# Reading a Binder Interface on an NTF2-Family Protein

The binder covers a largely greasy patch on its target, a nuclear transport factor 2 family protein from a Gammaproteobacteria bacterium. The patch joins a face of strands rich in methionine to a neighboring helix and the loops beside them, and charged side chains sit along the helix. Every structure and every outcome here is a model's prediction, and no experiment has tested them.

Target sequence: MSRTSDIAEVRSIIEKYIQGSGTGDAELLRSIFHKDAVMMGAMGDDSMEGTPEPFFKMVDDAPPLLDSGADYLAEIVDIQVFGKAAIATLSEEGFFGMGFVDSFHLLNTDGEWKITSKVFNRD

Starting binder sequence: SLEALRELLKSYQERYARVLKEYEANKNSGDEDLVRSLQFQLLLSAAAIEVAKEEVKEAEEAAAQ

Co-folded model of the target and the binder:
Amino acid sequence: MSRTSDIAEVRSIIEKYIQGSGTGDAELLRSIFHKDAVMMGAMGDDSMEGTPEPFFKMVDDAPPLLDSGADYLAEIVDIQVFGKAAIATLSEEGFFGMGFVDSFHLLNTDGEWKITSKVFNRD
Amino acid sequence: SLEALRELLKSYQERYARVLKEYEANKNSGDEDLVRSLQFQLLLSAAAIEVAKEEVKEAEEAAAQ
């Protein structure tokens, strides 16, 4: 499979992340994360370590960002593919009123790209 | 709109209250992974509330001018 095709597939995964966040679709979010994925990040002096499950629950429990009057916007800053591994960077605003920069690592297993980690920083 | 921002703030406060209730019910359960997850959810929810409060305040000040 060509590098250009792999970049398009990874972009599609990140676009599903944006769609799931914006529409409140926690099942879509679960489908794009690897079952063993980790999520860590910083919110000022606080750090968060663990799995994506708390993130999925917050998305599931809250009004959808696009339907609630929140100005959720996201932009894919960079995508790099290294064979079956990839990295991607996302800038988002209005995620529950907050801005974040998210770094993703992805892995292709048996033709499927999944997010294996998200590390974020609150702007 | 100011009304939309107030409704958003209310919904975030209601979610915080639901997560807090679950945390209180489980904080002494010995399930460290669940407790850490609930603490994470409370932290994120509290930050969302503080941002929403600031937005409501700013909108109220603008409307008073």
């Amino acid at each position: 499979m060509s590098r250009t095709s792999d970049i398009a597939e990874v972009r599609s995964i990140i676009e599903k992340y944006i769609q799931g966040s914006g529409t409140g679709d926690a099942e879509l979010l679960r489908s794009i994360f690897h079952k063993d994925a980790v999520m860590m990040g910083a919110m000022g002096d606080d750090s968060m370590e663990g799995t994506p499950e708390p993130f999925f629950k917050m998305v599931d429990d809250a009004p959808p960002l696009l339907d609630s009057g929140a100005d959720y916007l996201a932009e894919i800053v960079d995508i790099q593919v290294f064979g079956k591994a990839a990295i991607a960077t996302l800038s988002e605003e209005g995620f529950f009123g907050m801005g974040f920069v998210d770094s993703f690592h992805l892995l292709n297993t048996d033709g499927e790209w999944k997010i294996t980690s998200k590390v974020f920083n609150r702007d | 709109s100011l009304e939309a921002l107030r409704e958003l703030l209310k919904s975030y406060q209601e979610r915080y209250a639901r997560v807090l209730k679950e945390y209180e019910a489980n904080k002494n359960s010995g399930d460290e992974d669940l407790v850490r997850s609930l603490q994470f959810q409370l932290l994120l929810s509290a930050a969302a509330i503080e941002v929403a409060k600031e937005e409501v305040k700013e909108a109220e000040e603008a409307a008073a001018q």

The starting binder lays two helices on this patch. On helix 1, Y12 packs against the target's F96, and R15 against M58, D61 and A62. On helix 2, F40, Q41, L43, L44, A47 and V51 cover target residues that include M43, M48, P54, K57, M58 and M98. Each design below changes the running best, which at first is this starting binder.

## Helix 1 beside D61

The first substitution is R18M. R18 lies at the edge of the interface, where it only grazes the target's D61. R18M, applied to this binder, is predicted to yield a binder equivalent to the running best, which stays as it was. M18 makes no lasting contact with the target, and the binder's L43 loses its packing on M48. Since R18 has so little contact to lose, a level result is unsurprising.

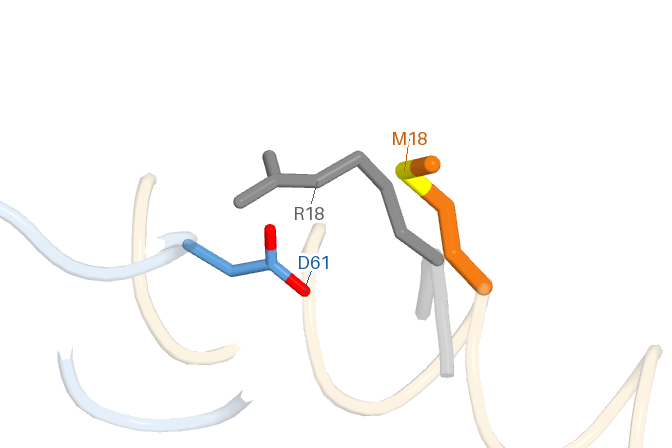
Close-up of R18M beside the target's D61, with the old side chain in gray, the new one in orange and the target in blue. Here and below, any dashes link polar atoms that lie close in one sampled model; the text follows the consensus of the predictions, so the two can differ.

## Position 44, in the middle of helix 2

The next design carries L44F. L44 packs on the target's M43 and M58. It is L44F whose consequences for binding are reported here: predicted binding improves by a large margin, and F44 is carried forward. F44 keeps both methionines and adds F95, F96, M98 and F100. Elsewhere, the side chain of R15 now hydrogen-bonds to the backbone of M58, and A48 packs on F96. The likely reason is size: a larger, aromatic side chain covers more of this greasy surface.

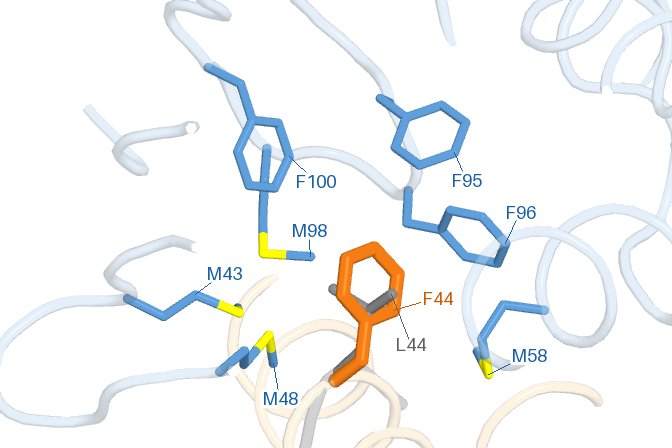
Close-up of L44F with the target's M43, M48, M58, F95, F96, M98 and F100.

Consider F44A, which trims that same phenylalanine, with all six of its contacts, to a single methyl group. It is predicted to worsen binding greatly, so F44 stays. The model no longer settles on a docked arrangement it trusts, so there are no new contacts to read. Presumably alanine is too small to fill the space.

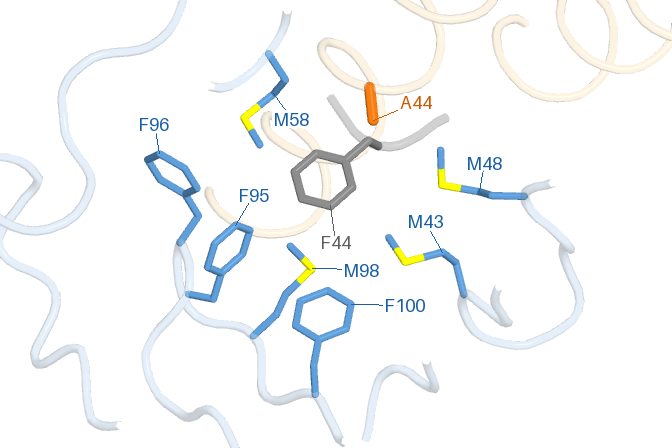
Close-up of F44A with the target's M43, M48, M58, F95, F96, M98 and F100.

## Positions 15 and 41, around K57 and D61

R15K swaps one positive side chain for another. In the running best, R15 packs on the target's M58, D61 and A62, and its side chain hydrogen-bonds to the backbone of M58 and D61. R15K, applied to this binder, yields a much looser binder by prediction, and the running best stands. The whole binder docks differently, with K15 now hydrogen-bonding to the backbone of S47. Keeping the charge evidently does not keep the contacts, though they don't show why the pose shifts.

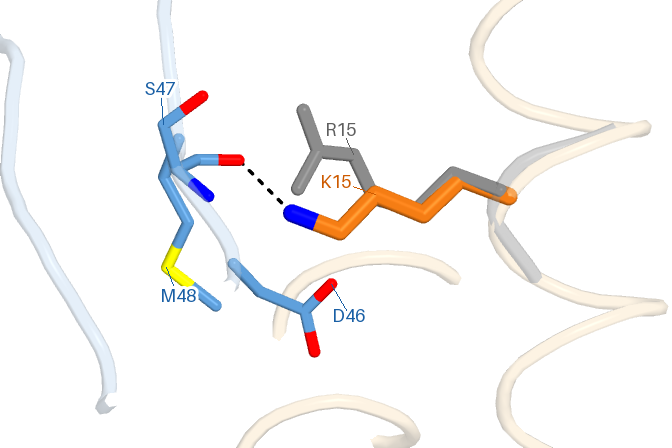
Close-up of R15K with the target's D46, S47 and M48, the old binder laid onto the new pose.

The next design combines R15I + Q41E. R15 has the contacts just described, while Q41, on helix 2, packs on K57 and M58. It is R15I + Q41E whose consequences for binding are reported here: predicted binding improves, and both substitutions are carried forward. I15 packs on D61 and A62. E41 packs on P54 and K57 but sits close to D61, which is also negative. Around them, S11 packs on P63, R18 forms a salt bridge with D61 and E22 forms one with K57, while A48 loses F96. The new salt bridges may help, but the pair does not show which substitution matters.

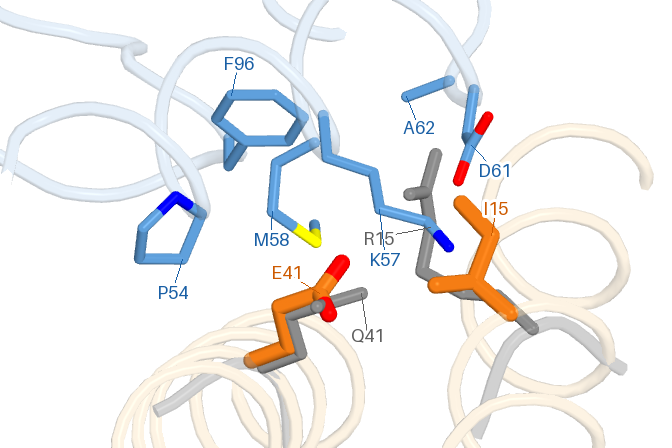
Close-up of R15I + Q41E with the target's P54, K57, M58, D61, A62 and F96.

## The rim and the center

Consider E22Q + E55D. E22 holds the salt bridge with the target's K57, and E55, far along helix 2, just grazes G97. The pair is predicted to leave binding about where it was, and neither substitution is kept. Q22 and D55 both lack a steady contact with the target. The salt bridge at the rim seems to contribute little.

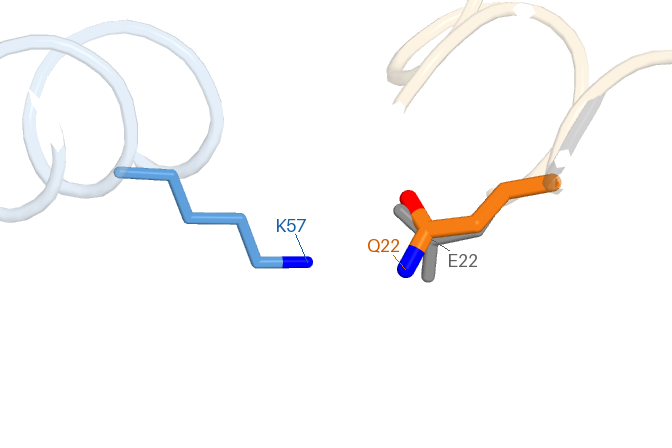
Close-up of E22Q beside the target's K57.

S37N enlarges a small polar residue near the start of helix 2, where S37 packs on the target's P54. S37N, applied to this binder, yields a predicted equivalent of the running best, which remains unchanged. N37 packs on P54 as well, so one polar side chain appears to stand in for the other.

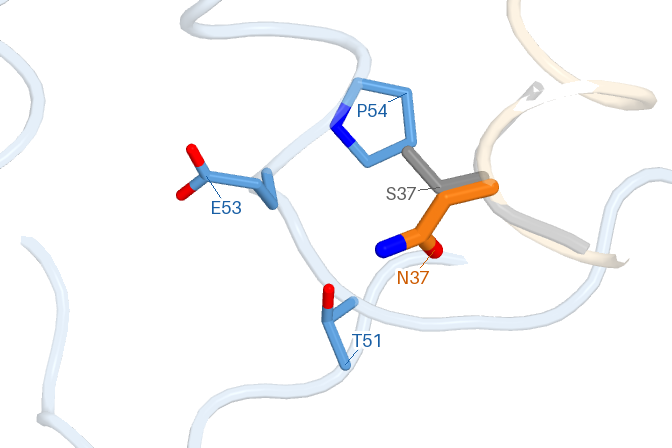
Close-up of S37N with the target's T51, E53 and P54.

Position 44 returns with F44N. By now F44 packs on M43, M48, M58, F95, F96, M98 and F100 of the target. It is F44N whose consequences for binding are reported here: predicted binding worsens, and F44 is retained. N44 makes only light contact with M48, M58, F96 and M98. F40 gains F55 and L43 gains M43, but E22 loses its salt bridge with K57. A small polar side chain is probably a poor match for such a greasy pocket.

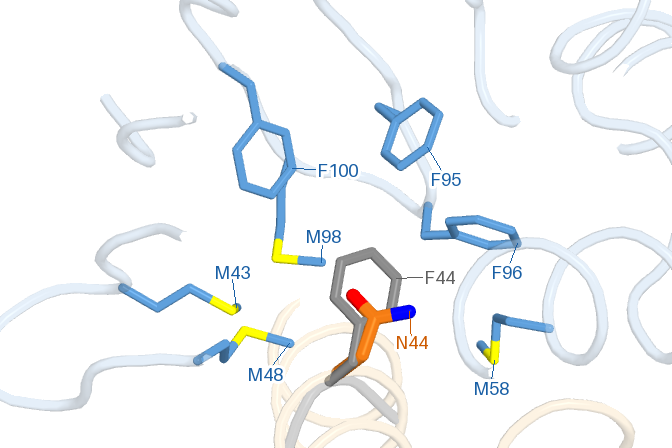
Close-up of F44N with the target's M43, M48, M58, F95, F96, M98 and F100.

Consider E55K, which reverses the charge where E55 grazes G97. It is predicted to leave binding alone, and E55 stays. K55 touches G97 just as lightly, so charge probably matters little at this spot.

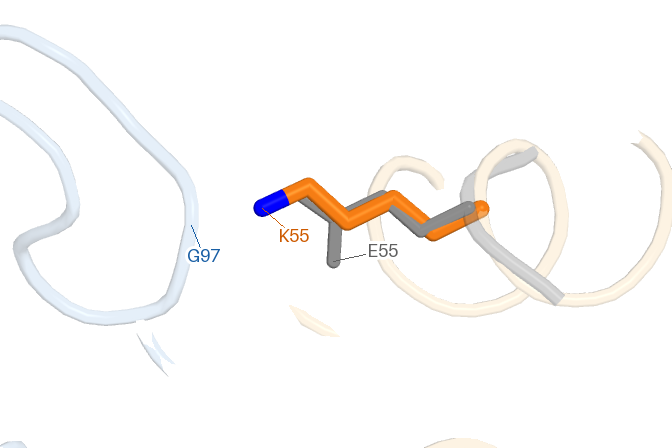
Close-up of E55K beside the target's G97.

## Position 41, between K57 and D61

E41R also reverses a charge. E41 packs on the target's P54 and K57, with D61 close by. E41R, applied to this binder, yields a tighter binder by prediction and becomes the running best. R41 packs on P54, K57 and M58 and forms a salt bridge with D61, although it also sits near the like charge of K57. F40 gains M39, and E22 loses its salt bridge with K57. The likely gain is an attraction to D61 in place of a repulsion.

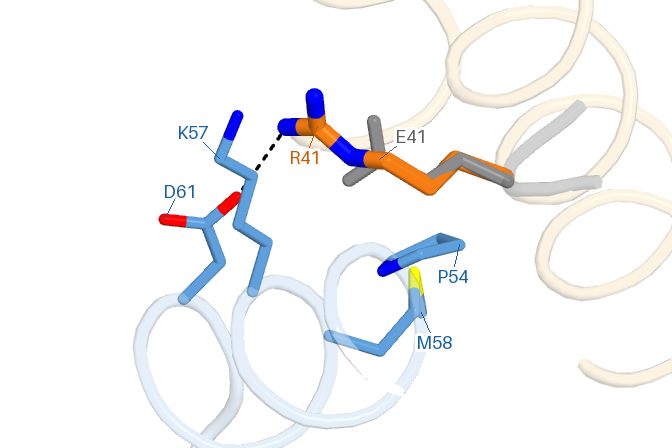
Close-up of E41R with the target's P54, K57, M58 and D61.

## Positions 8, 40, 18 and 44

The next design joins L8Y + F40Y. L8, on helix 1, packs on the target's P63, S68 and A70; F40, on helix 2, packs on M39, M48 and P54. It is L8Y + F40Y whose consequences for binding are reported here: predicted binding worsens, and neither is kept. Y8 packs on S68, A70 and F96 and hydrogen-bonds to the backbone of G97. Y40 packs on M48 and E49 and hydrogen-bonds to the backbone of E49, as does R36. With so many contacts gained, the contact picture does not explain the loss.

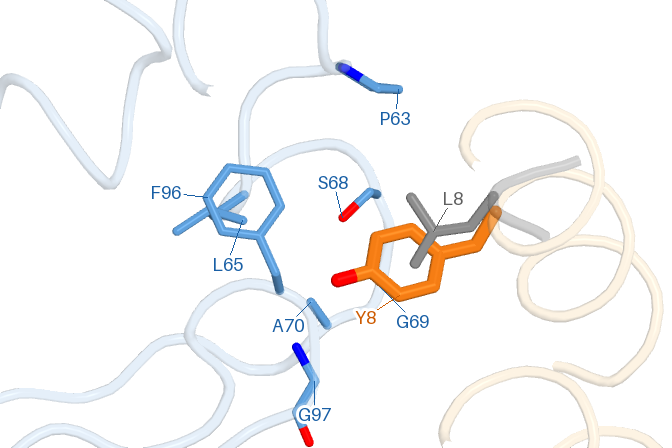
Close-up of L8Y with the target's P63, L65, S68, G69, A70, F96 and G97.

Consider R18Q + F44Y. R18 has its salt bridge with D61, and F44 its full set of seven greasy contacts. The pair is predicted to worsen binding greatly, so both original residues stay. Q18 has no steady contact, and Y44 keeps M43, F95, F96, M98 and F100 but gives up M48 and M58. Tyrosine's added polarity may be unwelcome here, though the pair alone cannot separate that from the change at 18.

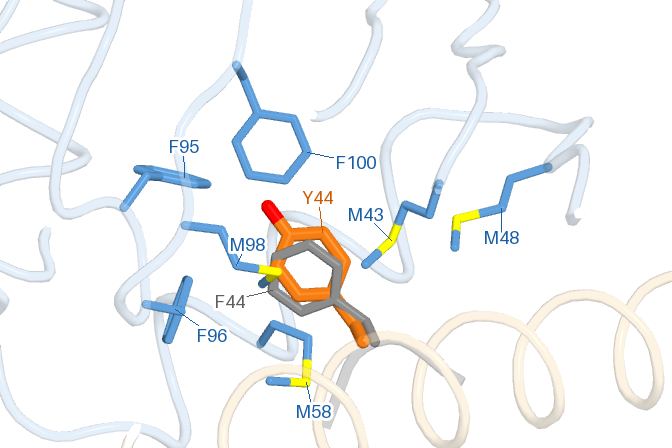
Close-up of F44Y with the target's M43, M48, M58, F95, F96, M98 and F100.

L8I + F44E changes the same L8, with its P63, S68 and A70 contacts, along with F44. L8I + F44E, applied to this binder, yields a far looser binder by prediction, and the running best holds its place. I8 packs only on S68 and E44 only on M58, while I15 and R41 both lose M58. A negative charge among methionines and phenylalanines is a plausible cause, but L8I may share in it.

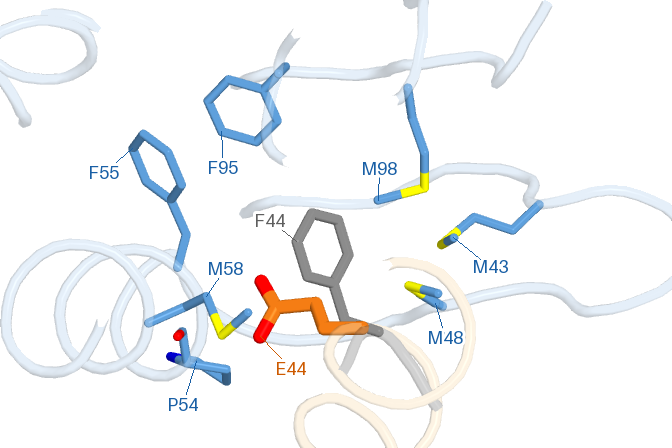
Close-up of F44E with the target's M43, M48, P54, F55, M58, F95 and M98.

## The alanines of helix 2

A47L enlarges a small residue that packs on the target's M98. It is A47L whose consequences for binding are reported here: predicted binding holds, and A47 remains. L47 packs on M43 and M98, and F40 and L43 also reach M43. In exchange, L8 loses P63, F40 loses M39 and L43 loses M48. The gains and losses may roughly cancel.

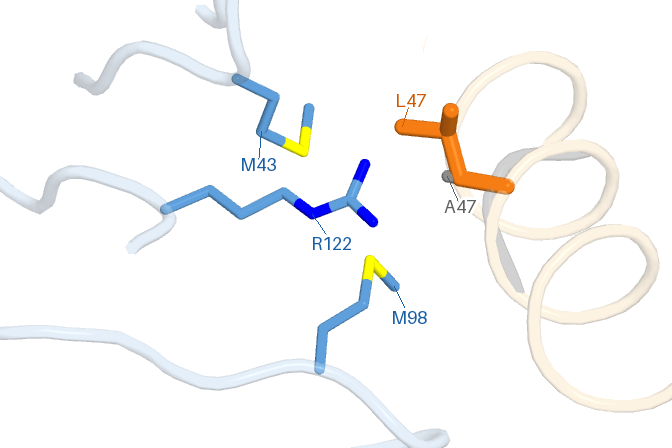
Close-up of A47L with the target's M43, M98 and R122.

Consider A48G, one residue along, where A48 lightly touches F96 and M98. It is predicted to worsen binding greatly, and A48 stays. G48 touches the same two residues just as lightly, while L8 loses P63 and F40 loses M39. These modest changes do not account for so large a drop.

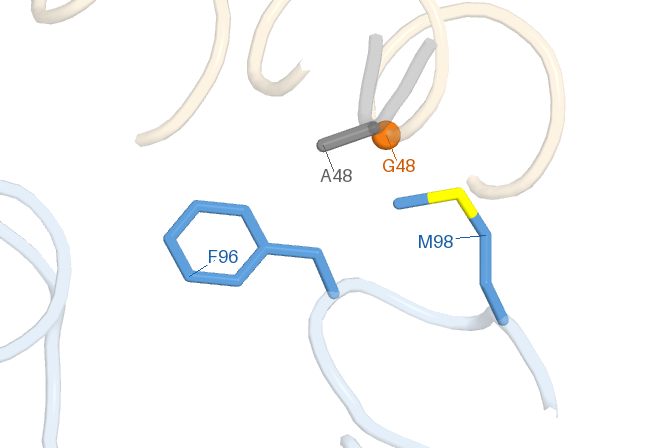
Close-up of A48G with the target's F96 and M98.

## The edge of helix 1 and the start of helix 2

L5N + R18Q alters two places on helix 1: L5 grazes the target's G69, and R18 has its salt bridge with D61. L5N + R18Q, applied to this binder, yields a predicted equivalent of the running best, which does not change. Neither N5 nor Q18 keeps a steady contact. The R18 salt bridge therefore looks dispensable, which shifts suspicion for the earlier R18Q + F44Y loss toward F44Y.

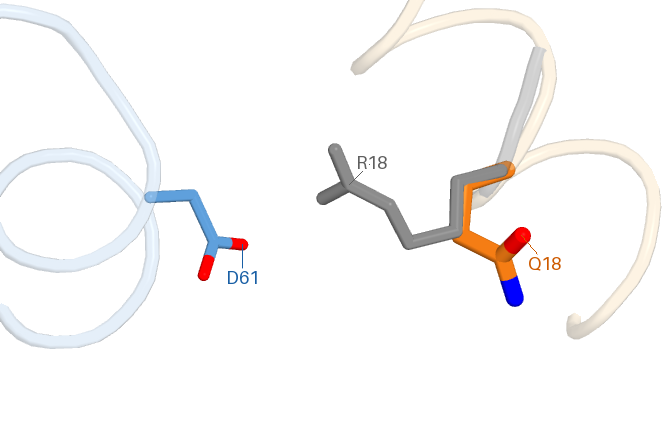
Close-up of R18Q beside the target's D61.

F40Y + R41M changes neighbors on helix 2. F40 packs on M39, M48 and P54; R41 packs on P54, K57 and M58 and has its salt bridge with D61. It is F40Y + R41M whose consequences for binding are reported here: predicted binding holds, and neither substitution is adopted. Y40 packs on M48, E49 and P54 and hydrogen-bonds to the backbone of E49. M41 keeps all three packing contacts but not the salt bridge. Retained packing may be enough, or one change may offset the other.

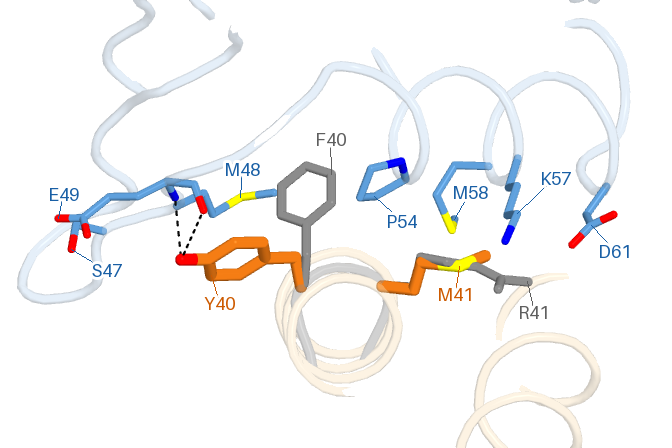
Close-up of F40Y + R41M with the target's S47, M48, E49, P54, K57, M58 and D61.

## The finished interface

The overall best is the design carrying R15I, Q41R and L44F relative to the start, and it is predicted to bind far better than the starting binder.

Final binder sequence: SLEALRELLKSYQEIYARVLKEYEANKNSGDEDLVRSLQFRLLFSAAAIEVAKEEVKEAEEAAAQ

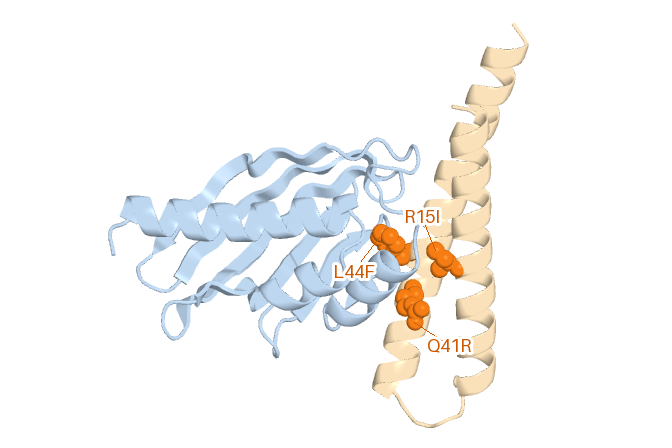
The whole final complex, with the target in pale blue, the binder in pale orange and the side chains that differ from the start as orange spheres.

## What this target wants from a binder

The predictions favor, above all, a phenylalanine at position 44, set among M43, M48, M58, F95, F96, M98 and F100. Leucine there is much weaker, and alanine and asparagine lose ground. Tyrosine and glutamate appear only in losing pairs, but they point the same way: fill this pocket with a large, greasy aromatic, and avoid small, polar or charged side chains.

Position 41 suits a long side chain that packs over P54, K57 and M58. Arginine, which can also pair with D61, is favored over glutamate. Methionine holds level alongside F40Y, so the positive charge may help without being essential. At position 15, greasy isoleucine is part of a winning pair and lysine fares badly, but isoleucine's own share is unproven.

Position 48 is best left as alanine, for reasons the contacts do not reveal. Leucine at 8 is a sensible default, since both replacements occur in losing pairs, though neither was tested alone. Position 40 accepts phenylalanine and perhaps tyrosine, and 47 takes alanine or leucine. Y12, L43 and V51 also touch the target but were never varied.

The rim is more forgiving. Changes at 18, 22, 37 and 55 leave predicted binding about level, even where a salt bridge disappears. The predictions favor settling the greasy center first and treating charge pairs at the edge as secondary.